# Editing a minibinder against a Spirochaetales ferritin Dps family protein

The target is a ferritin Dps family protein from Spirochaetales.

Target sequence: MVSIEKRLAKHVSDLAVLFIKLHDYHWHVRGPQFKVLHELTEALYDGVNEQYDAIAERLVQLGGKAPASAAVYARESSISEAGAAFYTADDILSGVIKDFEYLLGEYKVTRKLAADIDDAATDTLFADYIKDLEKQIWMLKAMKA

Starting binder sequence: MSRRERWLRRVEEASPEDLDYLMLRMFLEVFVRSSSSSSSNASPEEEERERRKDRQAVELFLQFRRAGTDSAEQRAIMRRFVAVHLS

Here is the predicted structure of the unmutated complex.
Amino acid sequence: MVSIEKRLAKHVSDLAVLFIKLHDYHWHVRGPQFKVLHELTEALYDGVNEQYDAIAERLVQLGGKAPASAAVYARESSISEAGAAFYTADDILSGVIKDFEYLLGEYKVTRKLAADIDDAATDTLFADYIKDLEKQIWMLKAMKA
Amino acid sequence: MSRRERWLRRVEEASPEDLDYLMLRMFLEVFVRSSSSSSSNASPEEEERERRKDRQAVELFLQFRRAGTDSAEQRAIMRRFVAVHLS
Repeated sequence: MVSIEKRLAKHVSDLAVLFIKLHDYHWHVRGPQFKVLHELTEALYDGVNEQYDAIAERLVQLGGKAPASAAVYARESSISEAGAAFYTADDILSGVIKDFEYLLGEYKVTRKLAADIDDAATDTLFADYIKDLEKQIWMLKAMKA
Repeated sequence: MSRRERWLRRVEEASPEDLDYLMLRMFLEVFVRSSSSSSSNASPEEEERERRKDRQAVELFLQFRRAGTDSAEQRAIMRRFVAVHLS
């Protein structure tokens, strides 16, 4: 069983990589839906940044140390960089849905662990993020349909 | 002219081939507003009302997609979307 502190540190690394990945999408989207996807990815990386900060701060409040190193983020994250020269709207929507589904699954494990050890603050924080992710994935899938 | 009235004018004046883009633009407005409204201060009644609105917005978007190239049906759906979701 991975400790709650190790899980939070992993989430920080995942969100840091995803933040950069969403900027890659934001800068390199092409096609007739360019403007909508440009604005969508901005809204998404702002939300990712808020989670990144909140989770790092929660880790520190628990007595841990939040990773603050690009090298650590790249090594520890399970989120793959996109790496293409340009992206279509479908590339971006598919990629975001995949990464958000990964985070959703990981956040559910972290929330359950927090509940099991009576860490109410972490439980509540991740319950809210799970609710947000489920709504966002649902709406992103509607945009793809 | 109100913001809602400007959206309605765009819906009526857009060419048939631009309706897909316009509908996606309108849906993005709801997506951005909904994604940034994660307030723990909202009452249970307010949260339920917002959930109902989000469900309706997604349903209208899916109805729009199902209308295919029927621009009269597309505009009817878009007018309902504007009336309920854009102000």

All structures and binding changes here are computed predictions, not measurements.

## Round 1

Problem: Would ordering Val30Leu give a better binder than the incumbent, the best design so far?

Solution: No, a worse one is predicted. In the binder's second helix, Val30 only grazes target Met139, while leucine rests against it. The added contact does not explain the loss. The starting design remains the incumbent.

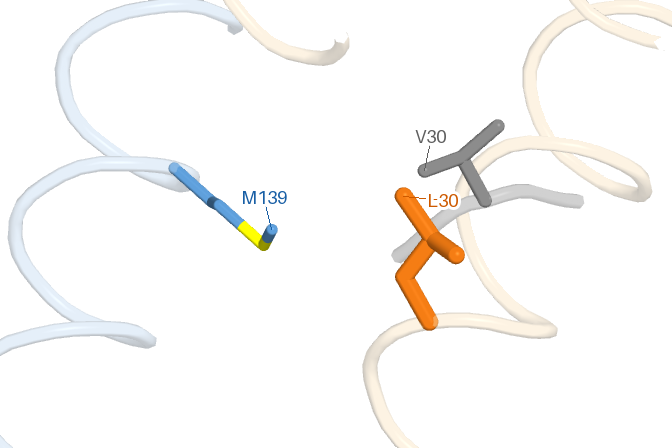
Val30Leu beside target Met139, with the old side chain gray, the new one orange and target residues blue. These views use one predicted model apiece and draw its polar contacts as dashes; the description keeps to bonds found in a majority of the models.

## Round 2

Problem: True or false: Phe61Tyr would boost affinity for the target.

Solution: False; predicted affinity goes down. Either ring, on the binder's third helix, lies against target Ala142 and Met143. Tyrosine's hydroxyl may be unwelcome beside these nonpolar side chains.

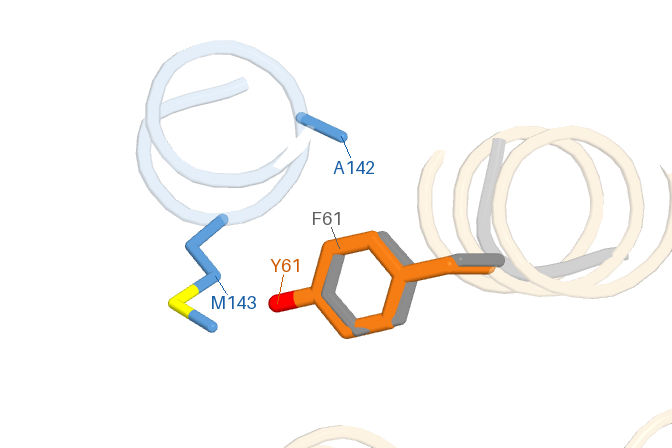
Phe61Tyr with target Ala142 and Met143.

## Round 3

Problem: Does Ser40Ala weaken binding?

Solution: No, modelled binding looks unaffected. Neither residue at this binder loop position keeps steady contact with the target, so the hydroxyl seems dispensable. The edit is not kept.

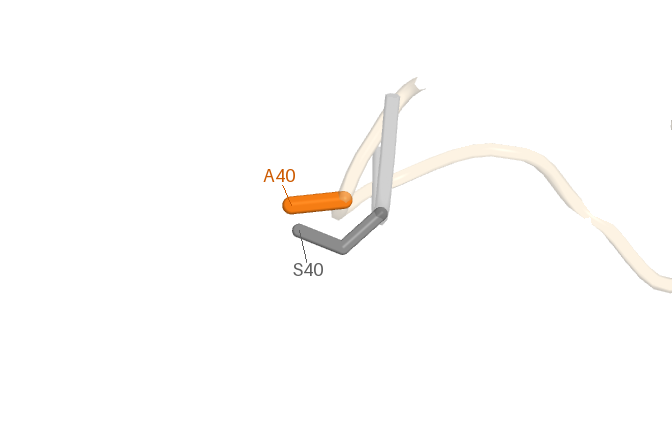
Ser40Ala, with no target residue near enough to draw.

## Round 4

Problem: Which direction does affinity move with Ser34Trp + Asp54Trp?

Solution: Downward, in the prediction. Binder Asp54, in the third helix, forms a salt bridge with target Lys135 and touches target Trp138, while loop residue Ser34 only skims the target. Both new tryptophans lean on Lys135, but neither can pair with its charge. That may be the cost, though the edits are not tested separately.

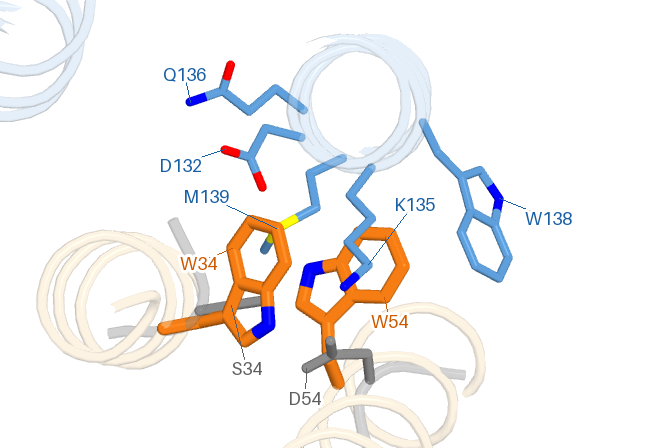
Ser34Trp + Asp54Trp with target Asp132, Lys135, Gln136, Trp138 and Met139.

## Round 5

Problem: Relative to the incumbent, would Phe31Gly be expected to raise or lower binding?

Solution: Lower it, most likely. Phe31, in the binder's second helix, sits against a largely hydrophobic patch of target Leu40, Leu44, Gln136, Met139 and Leu140. Glycine leaves the patch almost bare and tends to destabilize helices. New backbone hydrogen bonds to target Lys131 and Lys135 apparently cannot compensate.

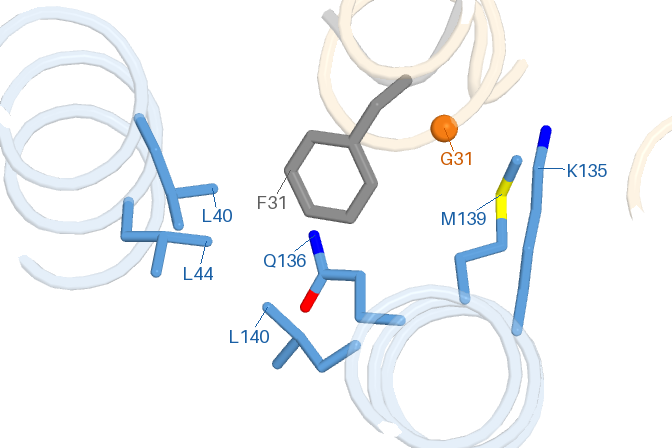
Phe31Gly with target Leu40, Leu44, Lys135, Gln136, Met139 and Leu140.

## Round 6

Problem: Would ordering Leu24Val improve on the incumbent?

Solution: No, the prediction is a worse binder. From the binder's second helix, Leu24 reaches target Gln33, Val36 and Met143. Valine retains only Val36, suggesting that a shorter side chain branched next to the backbone fits less well.

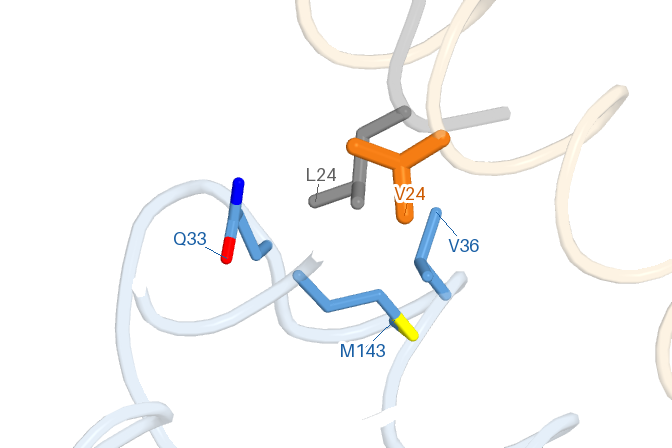
Leu24Val with target Gln33, Val36 and Met143.

## Round 7

Problem: True or false: Ser38Arg would boost affinity.

Solution: False; computed affinity stays level. Arginine turns a glancing contact with target Asp132 into a salt bridge. An ion pair from a flexible binder loop may earn little against competing water. The incumbent stays.

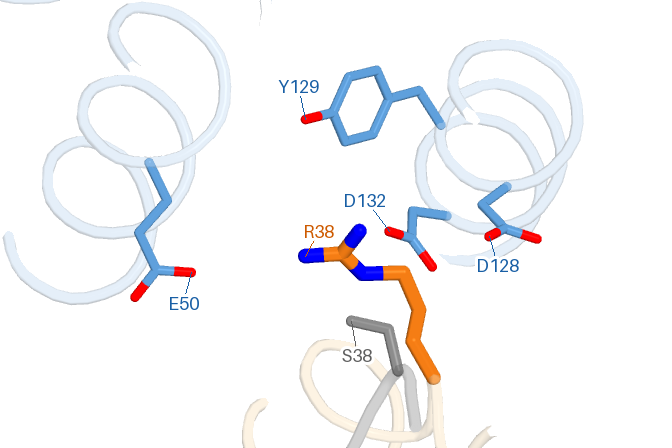
Ser38Arg with target Glu50, Asp128, Tyr129 and Asp132.

## Round 8

Problem: Does Ser34Asp + Ser35Tyr weaken binding?

Solution: Yes, it is predicted to. The binder's loop serines brush target Lys135, Gln136 and Met139, whereas neither replacement holds a steady contact. Binder Val30 and Val32 gain packing, so the contacts do not clearly explain the decline.

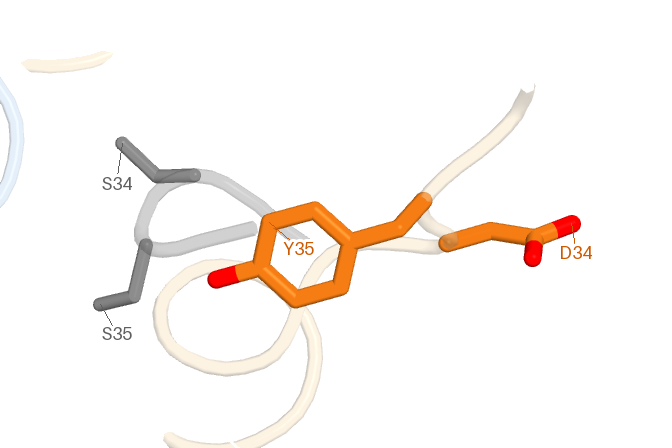
Ser34Asp + Ser35Tyr, with the old binder laid onto the new pose and no target residue near enough to draw.

## Round 9

Problem: Which way does affinity move with Phe27Val + Phe31Gln?

Solution: Downward, as modelled, and the variant cannot be placed reliably on the target. Binder Phe27 covers target Met139, Ala142 and Met143, one helical turn from Phe31. Shrinking one ring and replacing the other with a polar group plausibly undermines the hydrophobic center of the interface.

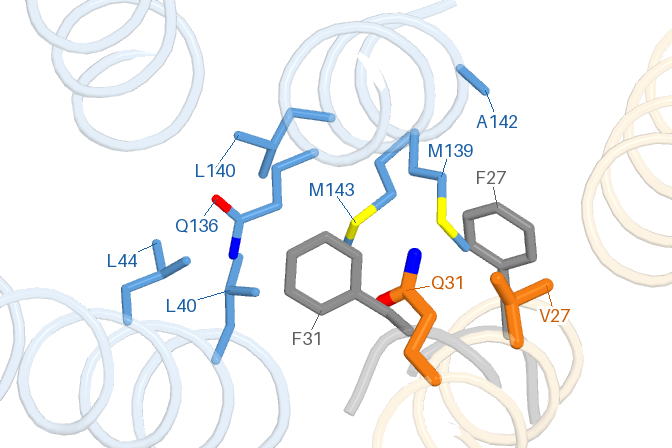
Phe27Val + Phe31Gln laid onto the incumbent's pose, with target Leu40, Leu44, Gln136, Met139, Leu140, Ala142 and Met143.

## Round 10

Problem: Would Asn41Ser + Phe61Tyr be expected to raise or lower binding?

Solution: Lower it, most likely. Binder loop position 41 has no lasting target contact either way, and Tyr61 keeps phenylalanine's partners, target Ala142 and Met143. Since Phe61Tyr alone loses in round 2, it is the likelier cause.

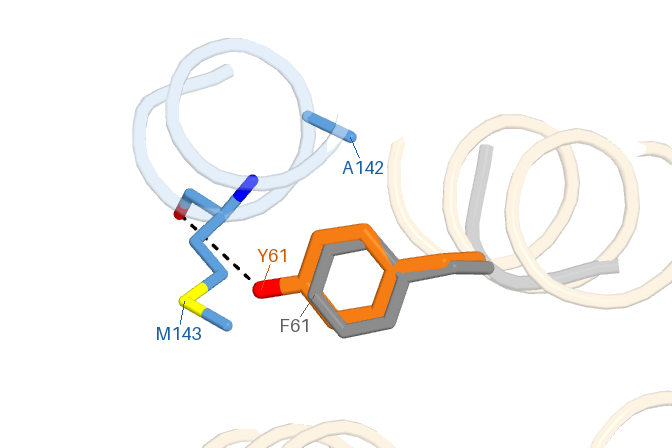
Phe61Tyr with target Ala142 and Met143.

## Round 11

Problem: Would ordering Phe27Ser give a better binder?

Solution: No, a worse one is expected. Serine scarcely reaches target Met139 and gives up Ala142 and Met143. The binder shifts: its Tyr21 gains a hydrogen bond to target Glu39, but its Phe31 leaves target Leu40. The ring at position 27 appears to help seat the second helix.

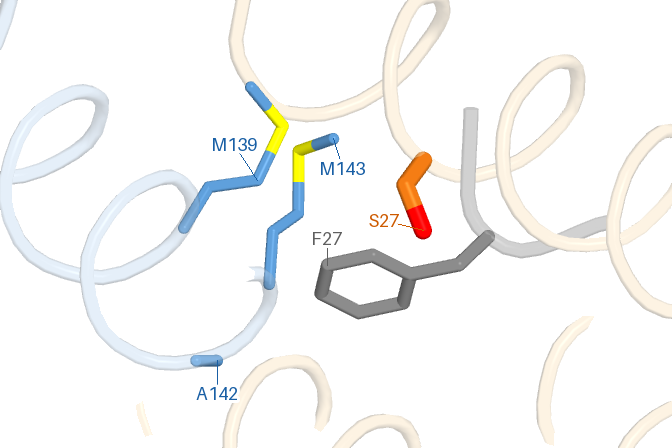
Phe27Ser with target Met139, Ala142 and Met143.

## Round 12

Problem: True or false: Phe27Tyr + Leu28Val would boost affinity.

Solution: True, predicted affinity goes up, and this variant becomes the incumbent. Binder Tyr27 keeps a ring against target Met139 and Met143, lets go of Ala142, and adds a hydrogen bond to the Met139 backbone. Binder Val28 retains target Val36 and Leu40 while trading Glu39 for Met143.

Elsewhere, binder Ser34 gains a backbone hydrogen bond with target Lys135, and binder Arg25 loses its salt bridge to target Glu39. A ring with a satisfied polar group may suit this spot, but neither edit can be credited alone.

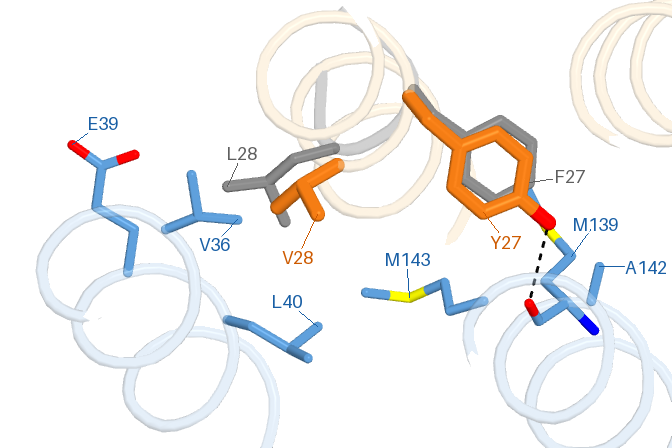
Phe27Tyr + Leu28Val with target Val36, Glu39, Leu40, Met139, Ala142 and Met143.

## Round 13

Problem: Does Leu24Ala + Ser39Arg weaken binding?

Solution: Yes, according to the prediction. Binder Ala24 holds only target Val36, losing Gln33 and Met143, and binder Arg25 and Val28 slip off Val36. Loop position 39 finds no steady partner before or after. Lost packing around position 24 is the likelier explanation, echoing round 6.

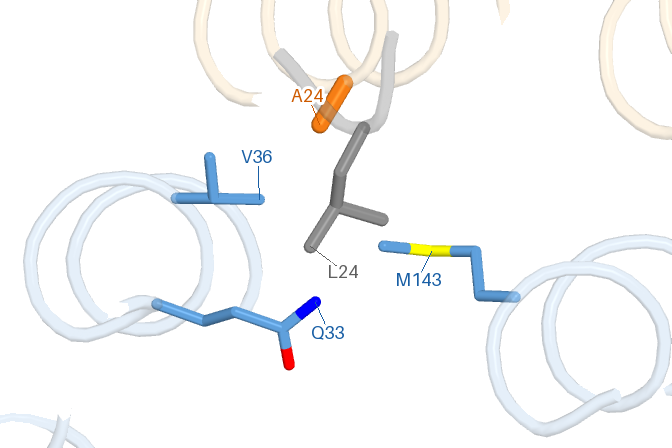
Leu24Ala with target Gln33, Val36 and Met143.

## Round 14

Problem: Which direction does affinity move with Val28Ala + Ser37Gly?

Solution: Sharply downward, as computed. Binder Val28 nestles among target Val36, Leu40 and Met143, while alanine just grazes Val36. Loop position 37 stays clear of the target. A gap in the hydrophobic packing probably matters most, although glycine could also loosen the loop. The salt bridge from binder Arg25 to target Glu39 returns without rescuing the design.

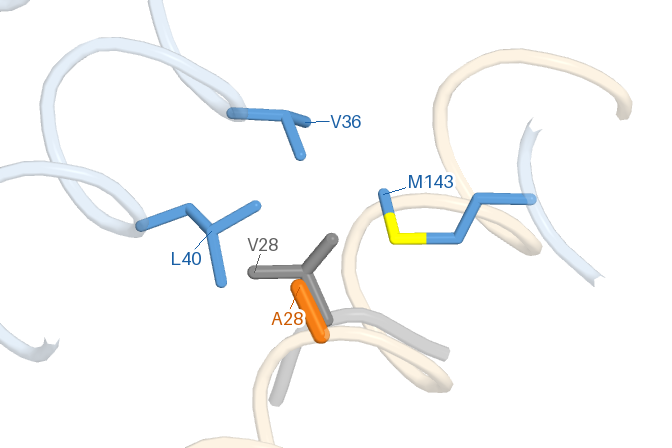
Val28Ala with target Val36, Leu40 and Met143.

## Round 15

Problem: Relative to the incumbent, would Leu24Ile be expected to raise or lower binding?

Solution: Lower it, most likely, and by a wide margin. Isoleucine keeps target Gln33 and Val36 but misses Met143. Binder Tyr21 also leaves Gln33, and binder Ser34 loses its backbone hydrogen bond with target Lys135. The two side chains are isomers, so shape seems to matter, though the contacts hardly account for so large a drop.

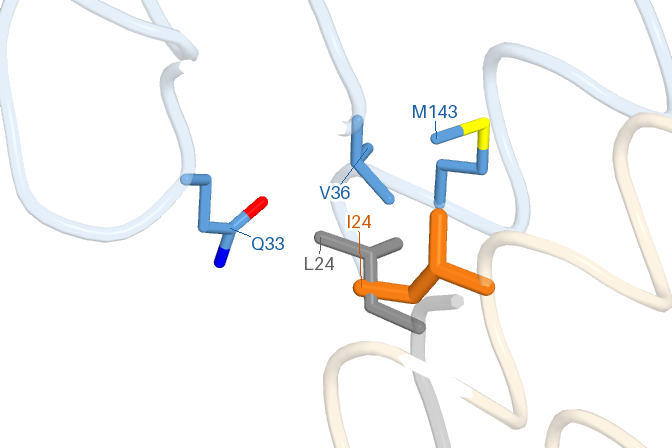
Leu24Ile with target Gln33, Val36 and Met143.

## Round 16

Problem: Would ordering Phe31Leu give a better binder than the incumbent?

Solution: Yes, a better one is predicted, and it becomes the incumbent. Leucine gives up target Leu40 and Leu44, stays against Gln136, Met139 and Leu140, and gains a backbone hydrogen bond with Gln136. Binder Val30 adds one with target Lys135, and binder Arg25 pairs with target Glu39 again, although binder Leu24 parts from target Met143. Leucine may let the helix settle closer while still supplying the hydrophobic bulk that glycine lacks.

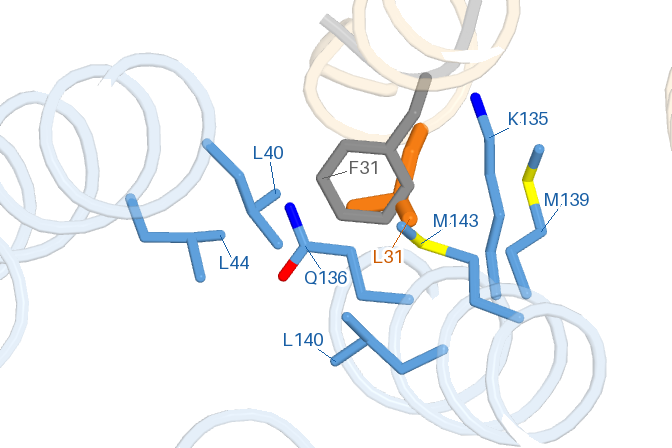
Phe31Leu with target Leu40, Leu44, Lys135, Gln136, Met139, Leu140 and Met143.

## Round 17

Problem: True or false: Asn41Ser would boost affinity.

Solution: False; predicted affinity stays level, and the edit is not kept. Neither residue at this binder loop position engages the target steadily. The salt bridge from binder Asp54 to target Lys135 disappears at no evident cost, so its loss may not be the whole story in round 4.

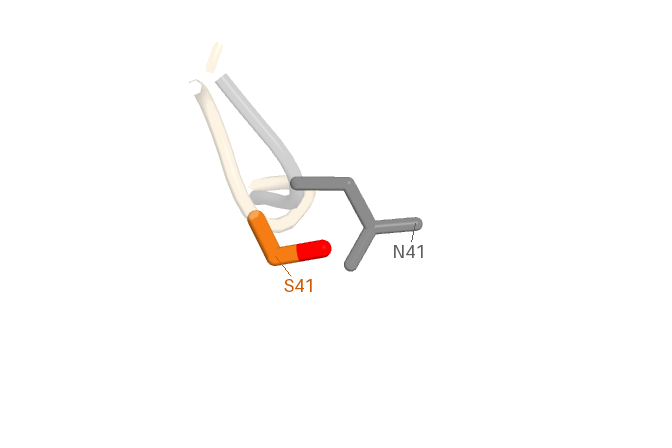
Asn41Ser, with no target residue near enough to draw.

## What this target wants from a binder

The best design comes from round 16 and carries Phe27Tyr + Leu28Val + Phe31Leu. It is predicted to bind far better than the start, with a confidently modelled interface.

Final binder sequence: MSRRERWLRRVEEASPEDLDYLMLRMYVEVLVRSSSSSSSNASPEEEERERRKDRQAVELFLQFRRAGTDSAEQRAIMRRFVAVHLS

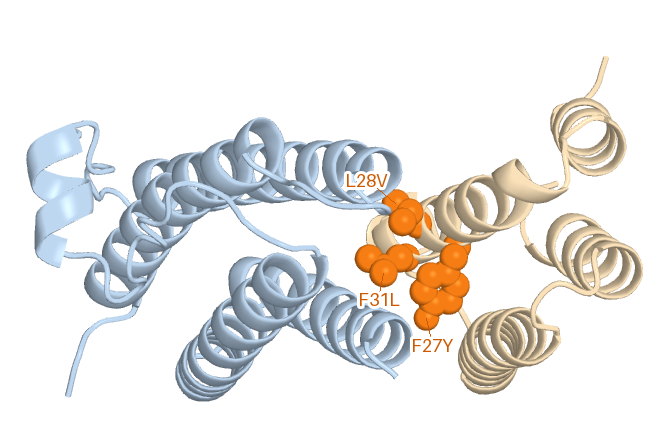
The final complex, with the target pale blue, the binder pale orange and the side chains that differ from the start as orange spheres.

The predictions favor a closely fitted hydrophobic face on the binder's second helix. Position 24 prefers leucine, which lies against target Val36. Position 27 favors an aromatic ring over target Met139 and Met143, and tyrosine there also bonds to the target backbone. It arrives together with valine at 28, which covers target Leu40. At 31, leucine does best against target Gln136, Met139 and Leu140.

On the binder's third helix, the predictions favor phenylalanine over tyrosine at 61, beside target Met143. Binder Asp54, Arg55 and Val58 flank target Trp138, and binder Arg65 bonds to the backbone of target Met143 and Ala145. Salt bridges join binder Arg25, Glu47 and Asp54 to target Glu39, Lys131 and Lys135, respectively, but such pairs do not reliably track predicted binding.

The predictions argue against very small side chains at binder positions 24, 27, 28 and 31, valine or isoleucine at 24, and leucine at 30. They also disfavor the paired edits that put bulky rings at 34 or 35. Single edits at loop positions 38, 40 and 41 bring no predicted gain.